Nanobody variants against a Bacillota nucleotidyltransferase domain protein

The target's only tryptophan sat on a strand beside a helix, and together that strand and helix formed most of the modelled binding site. The target was a polymerase beta nucleotidyltransferase domain-containing protein from Bacillota, possibly represented here by a single domain.

Target sequence: MDQVLMQIKEIAARYPLDKIILFGSRARGDYQETSDYDLAVFGEDISVGRKSQFALEVEEIRTLHKIDIIWVDDRVNEKLKANITREGVVIYESVRPKA

Starting nanobody: EVQLVESGGGLVQPGGSLRLSCAASGRISSIDIMAWYRQAPGKGRELVAGIDVAGRTDYADSVKGRFTISRDNAKNTLYLQMNSLRPEDTAVYYCVAIRFGLITDPAFFSNDSKYWGQGTLVTVSS

Co-folded model of the target and the binder:
């Protein structure tokens, strides 16, 4: 069990996020142990303060790895969204119904 | 690259006021959130106030009604007006700027996008 991913999941559960998808080399399995974690984060209802708290809590995870957060919105290219969804691994998903 | 420089800290008596400034420079056009955090000795870092590009604000409960965050977009400067200061407000205050990643085909932003100032000390004491 990846300890960095476990900590990300524990943090995410305390925030009103929809889901988090790991993508990039770690999702494809062609990573080195020093490779970054690339996270696509989905959530529409999170306040500015809560967004900043999430990002900074993730930064405080004790690791030598860089953890990159991409907030997925309408600026993200549609092909790239599809690639993230197809190649990525869902590491956190809210069980709450969405309106 | 973003650089953040805080100023305006100092020693003030309880009930006094201070105005903190944070001047931002560099590649600032895509910053999503600017915020003030503080860290008292022996304690964890905590959110004080945040503001986004739309001007929406958020405040810690302990400072609501006393502190006001604002931003001057023309000067790229973030402010924190602190009124009715209390000894428990004593801390190093940090300006932070957060850019979330933006991925475009085929161009690709770096999303290493959390920038901190060096901090400014606020001491509230008789």
């Amino acid at each position: 069990m990846d300890q960095v991913l476990m900590q990300i999941k524990e943090i995410a559960a305390r925030y009103p996020l929809d889901k988090i998808i790991l993508f990039g080399s770690r999702a494809r399995g062609d990573y080195q142990e020093t490779s970054d974690y690339d996270l696509a984060v989905f959530g529409e209802d999170i306040s500015v303060g809560r967004k900043s708290q999430f990002a900074l809590e993730v930064e405080e995870i004790r690791t030598l790895h860089k953890i990159d957060i991409i907030w997925v919105d309408d600026r993200v290219n549609e092909k790239l969204k599809a690639n993230i969804t197809r190649e990525g691994v869902v590491i956190y998903e809210s069980v709450r119904p969405k309106a | 690259e973003v650089q953040l420089v805080e100023s305006g800290g100092g020693l003030v008596q309880p009930g006094g006021s201070l105005r903190l400034s944070c001047a931002a420079s560099g590649r600032i056009s895509s910053i999503d959130i600017m915020a003030w955090y503080r860290q008292a000795p022996g304690k964890g870092r905590e959110l004080v106030a945040g503001i986004d590009v739309a001007g929406r604000t958020d405040y810690a409960d302990s400072v609501k009604g006393r502190f006001t965050i604002s931003r001057d977009n023309a000067k790229n400067t973030l402010y924190l007006q602190m009124n009715s200061l209390r000894p428990e407000d004593t801390a190093v205050y940090y300006c932070v700027a957060i850019r979330f990643g933006l991925i475009t085909d085929p161009a690709f932003f770096s999303n290493d996008s959390k920038y901190w100032g060096q901090g400014t000390l606020v001491t509230v004491s008789s």

All structures and outcomes were computed, and none was confirmed by experiment. Numbering runs sequentially along each chain, not by an antibody scheme. Each round made replacements in the best nanobody so far, called the reference.

Round 1 combined D32L in CDR1 with D112S in CDR3. Asp32 had grazed target Arg75, and Asp112 had formed a salt bridge with target Lys66. The variant was predicted to perform far worse than the reference. It had no reliable pose, and this round alone could not separate the two replacements.

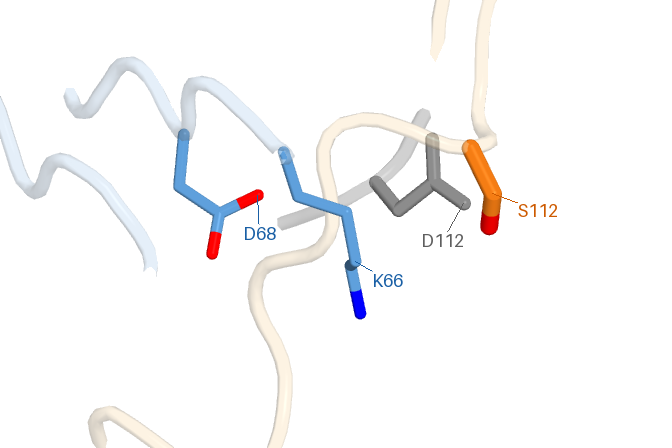
D112S near target Lys66 and Asp68, with the old side chain gray, the new one orange and target residues blue. Throughout, dashed lines are the polar contacts of just the one model drawn; only those that persist from model to model count as bonds in the text.

Round 2 made D112S alone, removing the same salt bridge to target Lys66. The computed result was a large improvement, and the variant became the reference. Ser112 hydrogen-bonded to Asp68 and the Ile69 backbone on the target strand, where a small neutral residue probably fitted better than a second acid. The contrast implicated D32L in the previous loss.

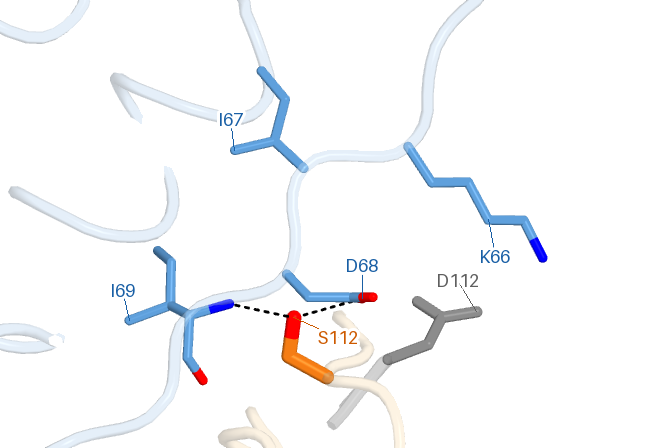
D112S beside target Lys66, Ile67, Asp68 and Ile69.

Round 3 made D52K in CDR2, where Asp52 had rested against target Val48. The replacement greatly impaired predicted binding. No dependable pose emerged, perhaps because a long, positive side chain was ill suited to the neighborhood of target Lys51.

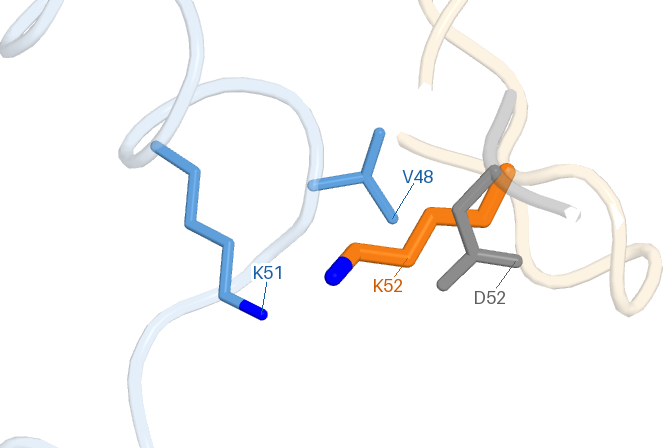
D52K laid onto the earlier pose, near target Val48 and Lys51.

Round 4 paired I98L and I103F in CDR3. Ile98 had touched target Ser52, Ala55 and Leu56, and Ile103 had touched target Phe23, Ile70 and Leu80. In the model, the variant fared far worse than the reference. Of those contacts, Leu98 kept only Ser52, and Phe103 lost Phe23. Both remained hydrophobic, suggesting that shape mattered at one or both positions.

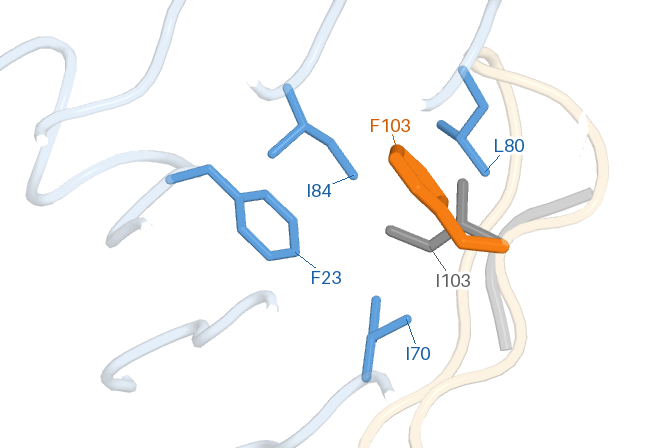
I103F among target Phe23, Ile70, Leu80 and Ile84.

Round 5 combined F100L and L102M in CDR3. Phe100 had spanned the target's helix and strand, touching Lys51, Ala55, Ile69 and Trp71, while Leu102 had brushed target Ile70 and Arg75. The prediction was a large setback, with no trustworthy pose. Losing the aromatic ring was a plausible cause, though it was not tested alone.

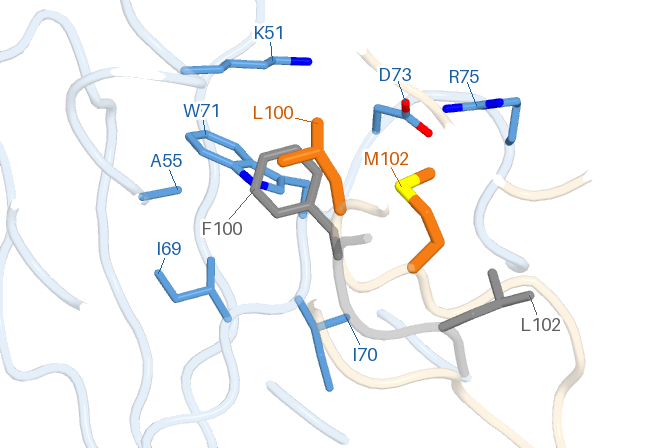
F100L and L102M near target Lys51, Ala55, Ile69, Trp71 and Arg75.

Round 6 made S112R, replacing the serine bonded to target Asp68 and Ile69. This weakened modelled binding. Arg112 found no lasting contact, and binder Asn111 lost its contact with target Asp68. Arginine was probably too long to sit against the strand, despite the acid nearby.

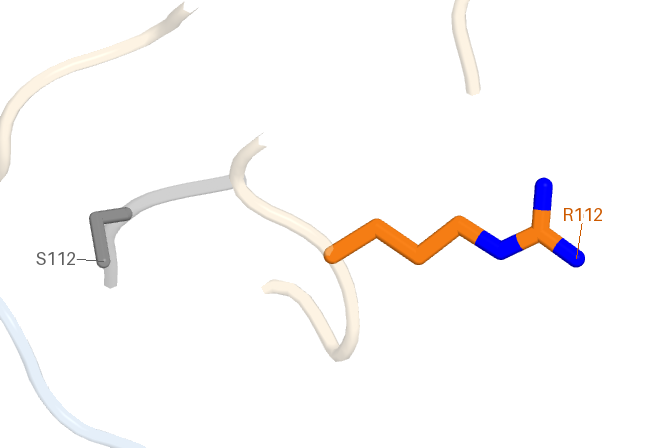
S112R with the old binder laid onto the new pose and no target residue close enough to draw.

Round 7 joined S112G to K114L in CDR3. Ser112 had bonded to the target strand, and Lys114 had lain on Ala55, Leu56 and Glu59 of the target helix. The variant was predicted to perform on par with the reference and was not kept. Gly112 made backbone hydrogen bonds to target Lys66 and Asp68, while Leu114 retained target Ala55 and Glu59. Both may have been tolerated, or their effects may have cancelled.

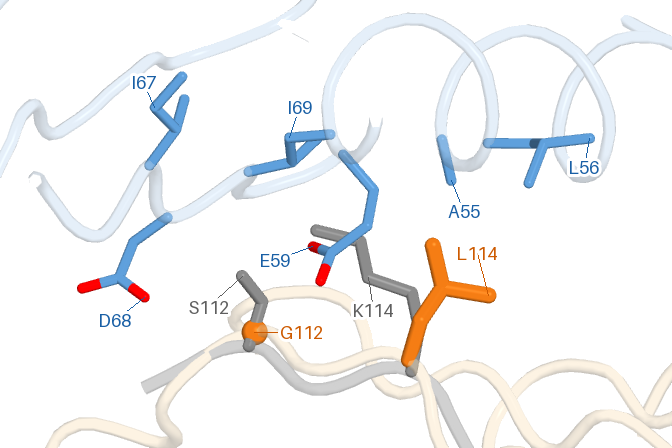
K114L and S112G near target Ala55, Leu56, Glu59 and Asp68.

Round 8 made P106G at a CDR3 proline with no consistent target contact. The computed change was neutral, so proline stayed. Gly106 only skimmed target Leu80, suggesting that little depended on this side chain.

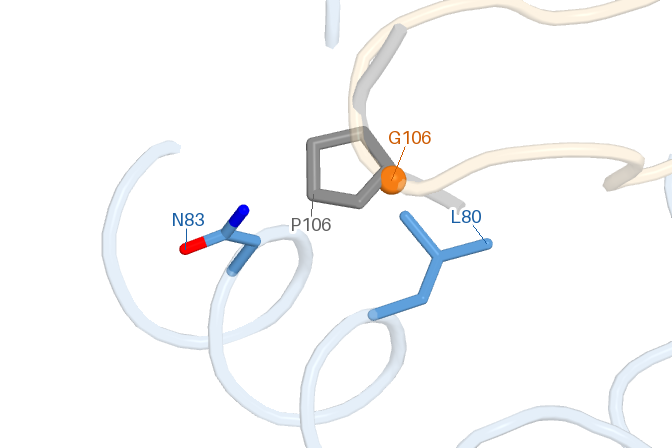
P106G near target Leu80 and Asn83.

Round 9 combined N111G and S112A in CDR3. Asn111 had leaned on target Asp68, and Ser112 had bonded to target Asp68 and Ile69. Together the replacements impaired predicted binding. Gly111 scarcely reached the target, and Ala112 kept only its backbone bond to Asp68. The lost packing, the lost hydroxyl or both could have been responsible.

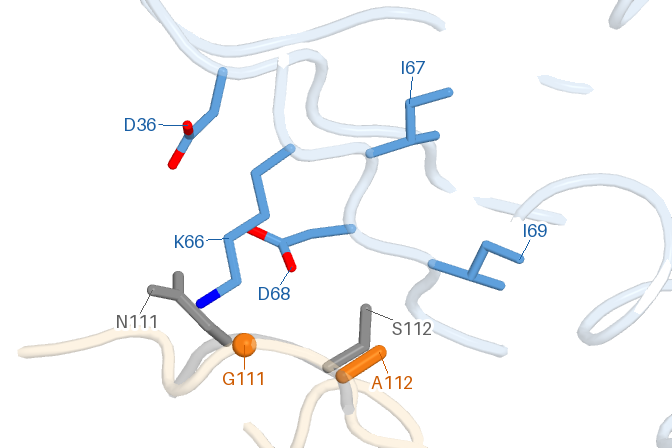
S112A and N111G near target Lys66, Asp68 and Ile69.

Round 10 made F109P in CDR3, where Phe109 had touched target Asp68 and Ile70. The modelled variant roughly matched the reference and was set aside. Pro109 met target Phe23 and Ile70, so a smaller nonpolar residue seemed sufficient.

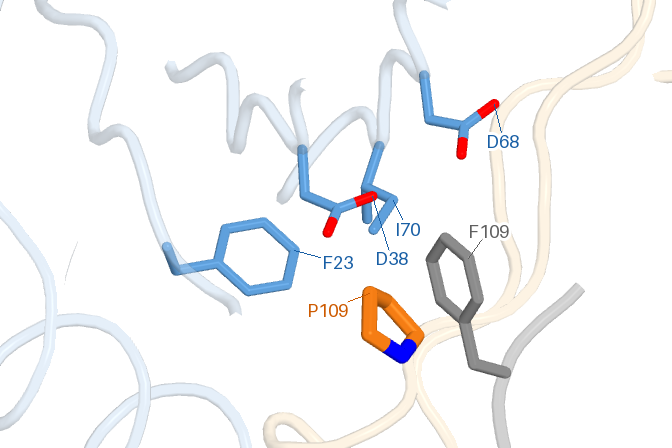
F109P near target Phe23, Asp38, Asp68 and Ile70.

Round 11 made G50W in CDR2, where Gly50 had lightly touched target Val48. The computed outcome was a large setback. The nanobody could not be placed reliably, probably because the indole needed space occupied by the start of the target helix.

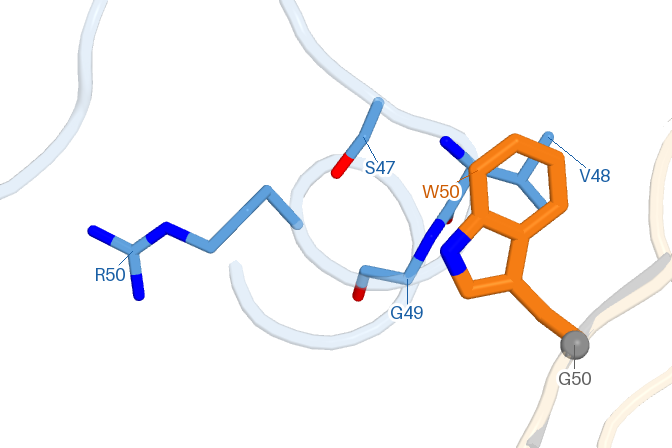
G50W laid onto the earlier pose, near target Ser47, Val48, Gly49 and Arg50.

Round 12 made K114M at the lysine lying on target Ala55, Leu56 and Glu59. It improved predicted binding, and the variant became the reference. Met114 kept the same partners. Its flexible, uncharged chain probably suited this partly nonpolar helix face, and it reached target Leu56, which leucine had not.

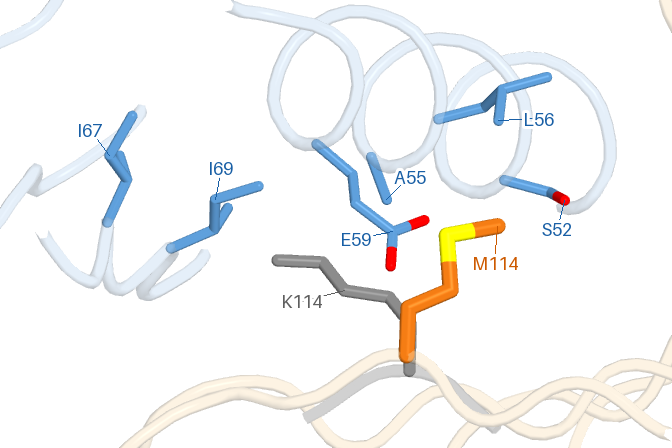
K114M against target Ala55, Leu56 and Glu59.

Round 13 paired S112N with M114H. Ser112 had bonded to target Ile67, Asp68 and Ile69, and Met114 had covered target Ala55, Leu56 and Glu59. The variant was predicted to perform far worse than the reference. Asn112 lost the hydrogen bonds to Ile67 and Asp68, and His114 lost Leu56, so either could have contributed.

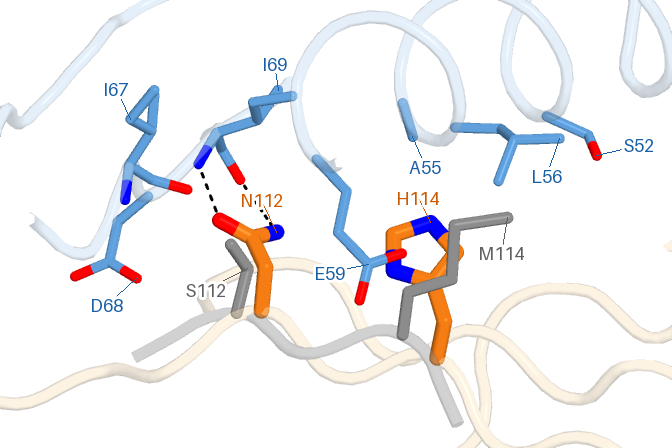
S112N and M114H near target Leu56, Glu59, Ile67, Asp68 and Ile69.

Round 14 combined S30R in CDR1 with F109L. Ser30 had no regular target partner, and Phe109 by then rested on target Phe23. The prediction was an improvement, and both replacements entered the reference. Leu109 lay against target Asp38 and Ile70, while Arg30 made no stable contact. Leucine's fit was the more visible explanation, but neither replacement was isolated.

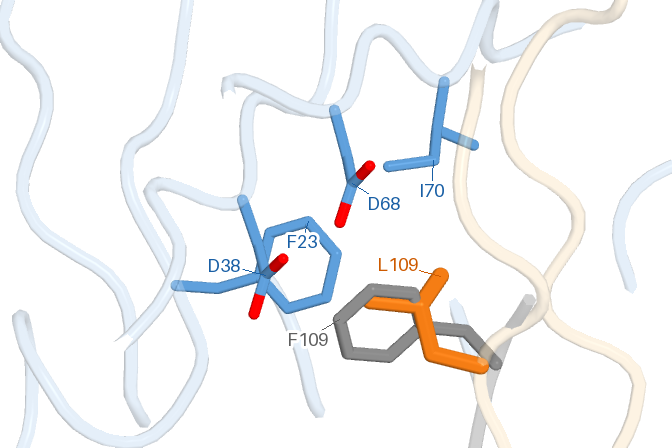
F109L near target Phe23, Asp38, Asp68 and Ile70.

Round 15 made G50Y at the glycine grazing target Val48. It sharply reduced modelled binding and left no credible pose. As with tryptophan, the ring probably crowded the helix.

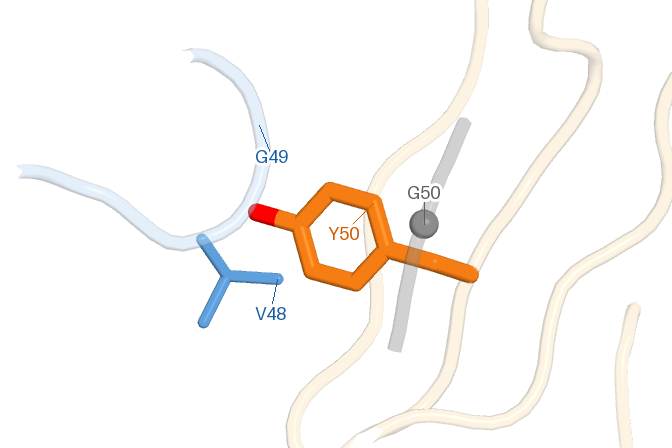
G50Y beside target Val48 and Gly49.

Round 16 made S112K at the serine bonded to target Ile67, Asp68 and Ile69. In the prediction, the variant did worse than the reference. Lys112 held no persistent contact, and binder Leu109 lost target Asp38. Like arginine, lysine seemed too long for the position.

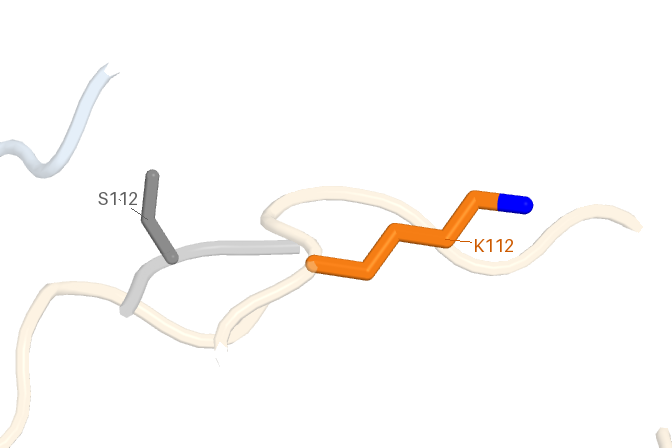
S112K with the old binder laid onto the new pose and no target residue within drawing range.

Round 17 made D58V in CDR2. Asp58 had touched target Val48 and hydrogen-bonded to target Ser47 and the Gly49 backbone. The computed result was a large setback, without a dependable pose. Aspartate can cap the exposed backbone amides at the start of a helix, and valine's inability to do so probably mattered.

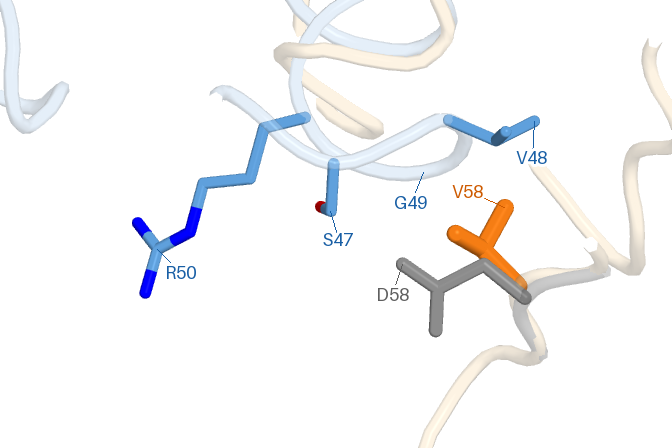
D58V laid onto the earlier pose, near target Ser47, Val48, Gly49 and Arg50.

Round 18 made G50L, again at the glycine next to target Val48. Predicted binding suffered greatly, and the pose was uncertain. A nonaromatic side chain thus fared like the rings, pointing to bulk as the problem.

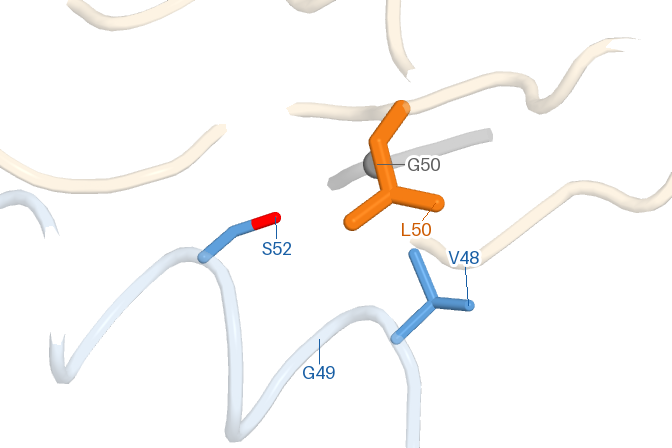
G50L near target Val48, Gly49 and Ser52.

Round 19 repeated G50W on the updated reference, whose Gly50 still brushed target Val48. The variant was again predicted to perform far worse. It had no reliable pose, suggesting that the intervening replacements had opened no room there.

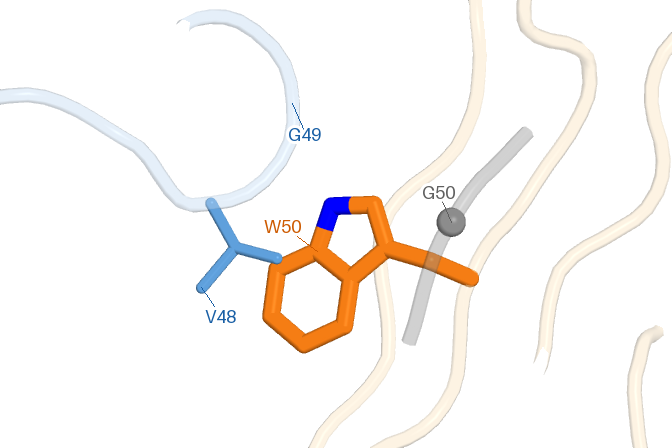
G50W beside target Val48 and Gly49.

The best design came from round 14. It carried S30R, F109L, D112S and K114M, and its predicted interface was confident and ranked far above that of the start.

Final nanobody: EVQLVESGGGLVQPGGSLRLSCAASGRISRIDIMAWYRQAPGKGRELVAGIDVAGRTDYADSVKGRFTISRDNAKNTLYLQMNSLRPEDTAVYYCVAIRFGLITDPAFLSNSSMYWGQGTLVTVSS

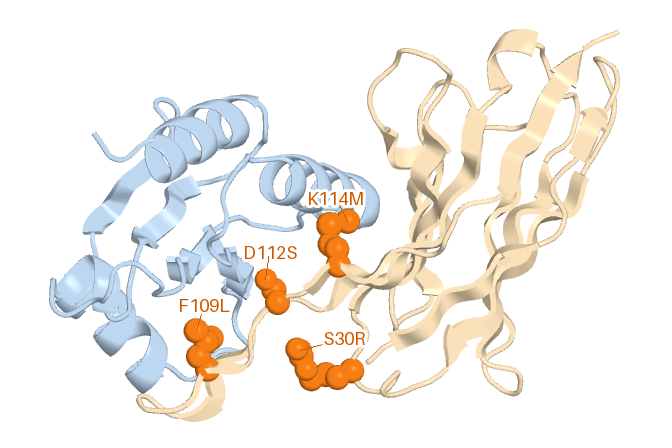
The final complex, with the target pale blue, the binder pale orange and side chains that differ from the start as orange spheres.

The predictions favored a binder that held both the strand and the helix. Along target Ile67 to Ile69, hydrogen bonds came from the binder's Gly101 backbone and from Ser112, the clearest single gain. That position preferred a small neutral residue over aspartate, lysine or arginine. The helix face around target Ala55 and Leu56 favored methionine over lysine at binder position 114, alongside binder Ile98 and framework Tyr37 and Trp116. Binder Phe100 reached across to target Trp71, while binder Ile103 and Leu109 covered target Leu80 and Ile70.

At the start of the target helix, the predictions favored keeping binder Gly50, Asp52 and Asp58, and disfavored bulk at 50, lysine at 52 and valine at 58. They also argued against D32L, for reasons the contacts left unclear, and against the pairs I98L with I103F, F100L with L102M, N111G with S112A, and S112N with M114H. Binder positions 106 and 109 appeared the most tolerant of change.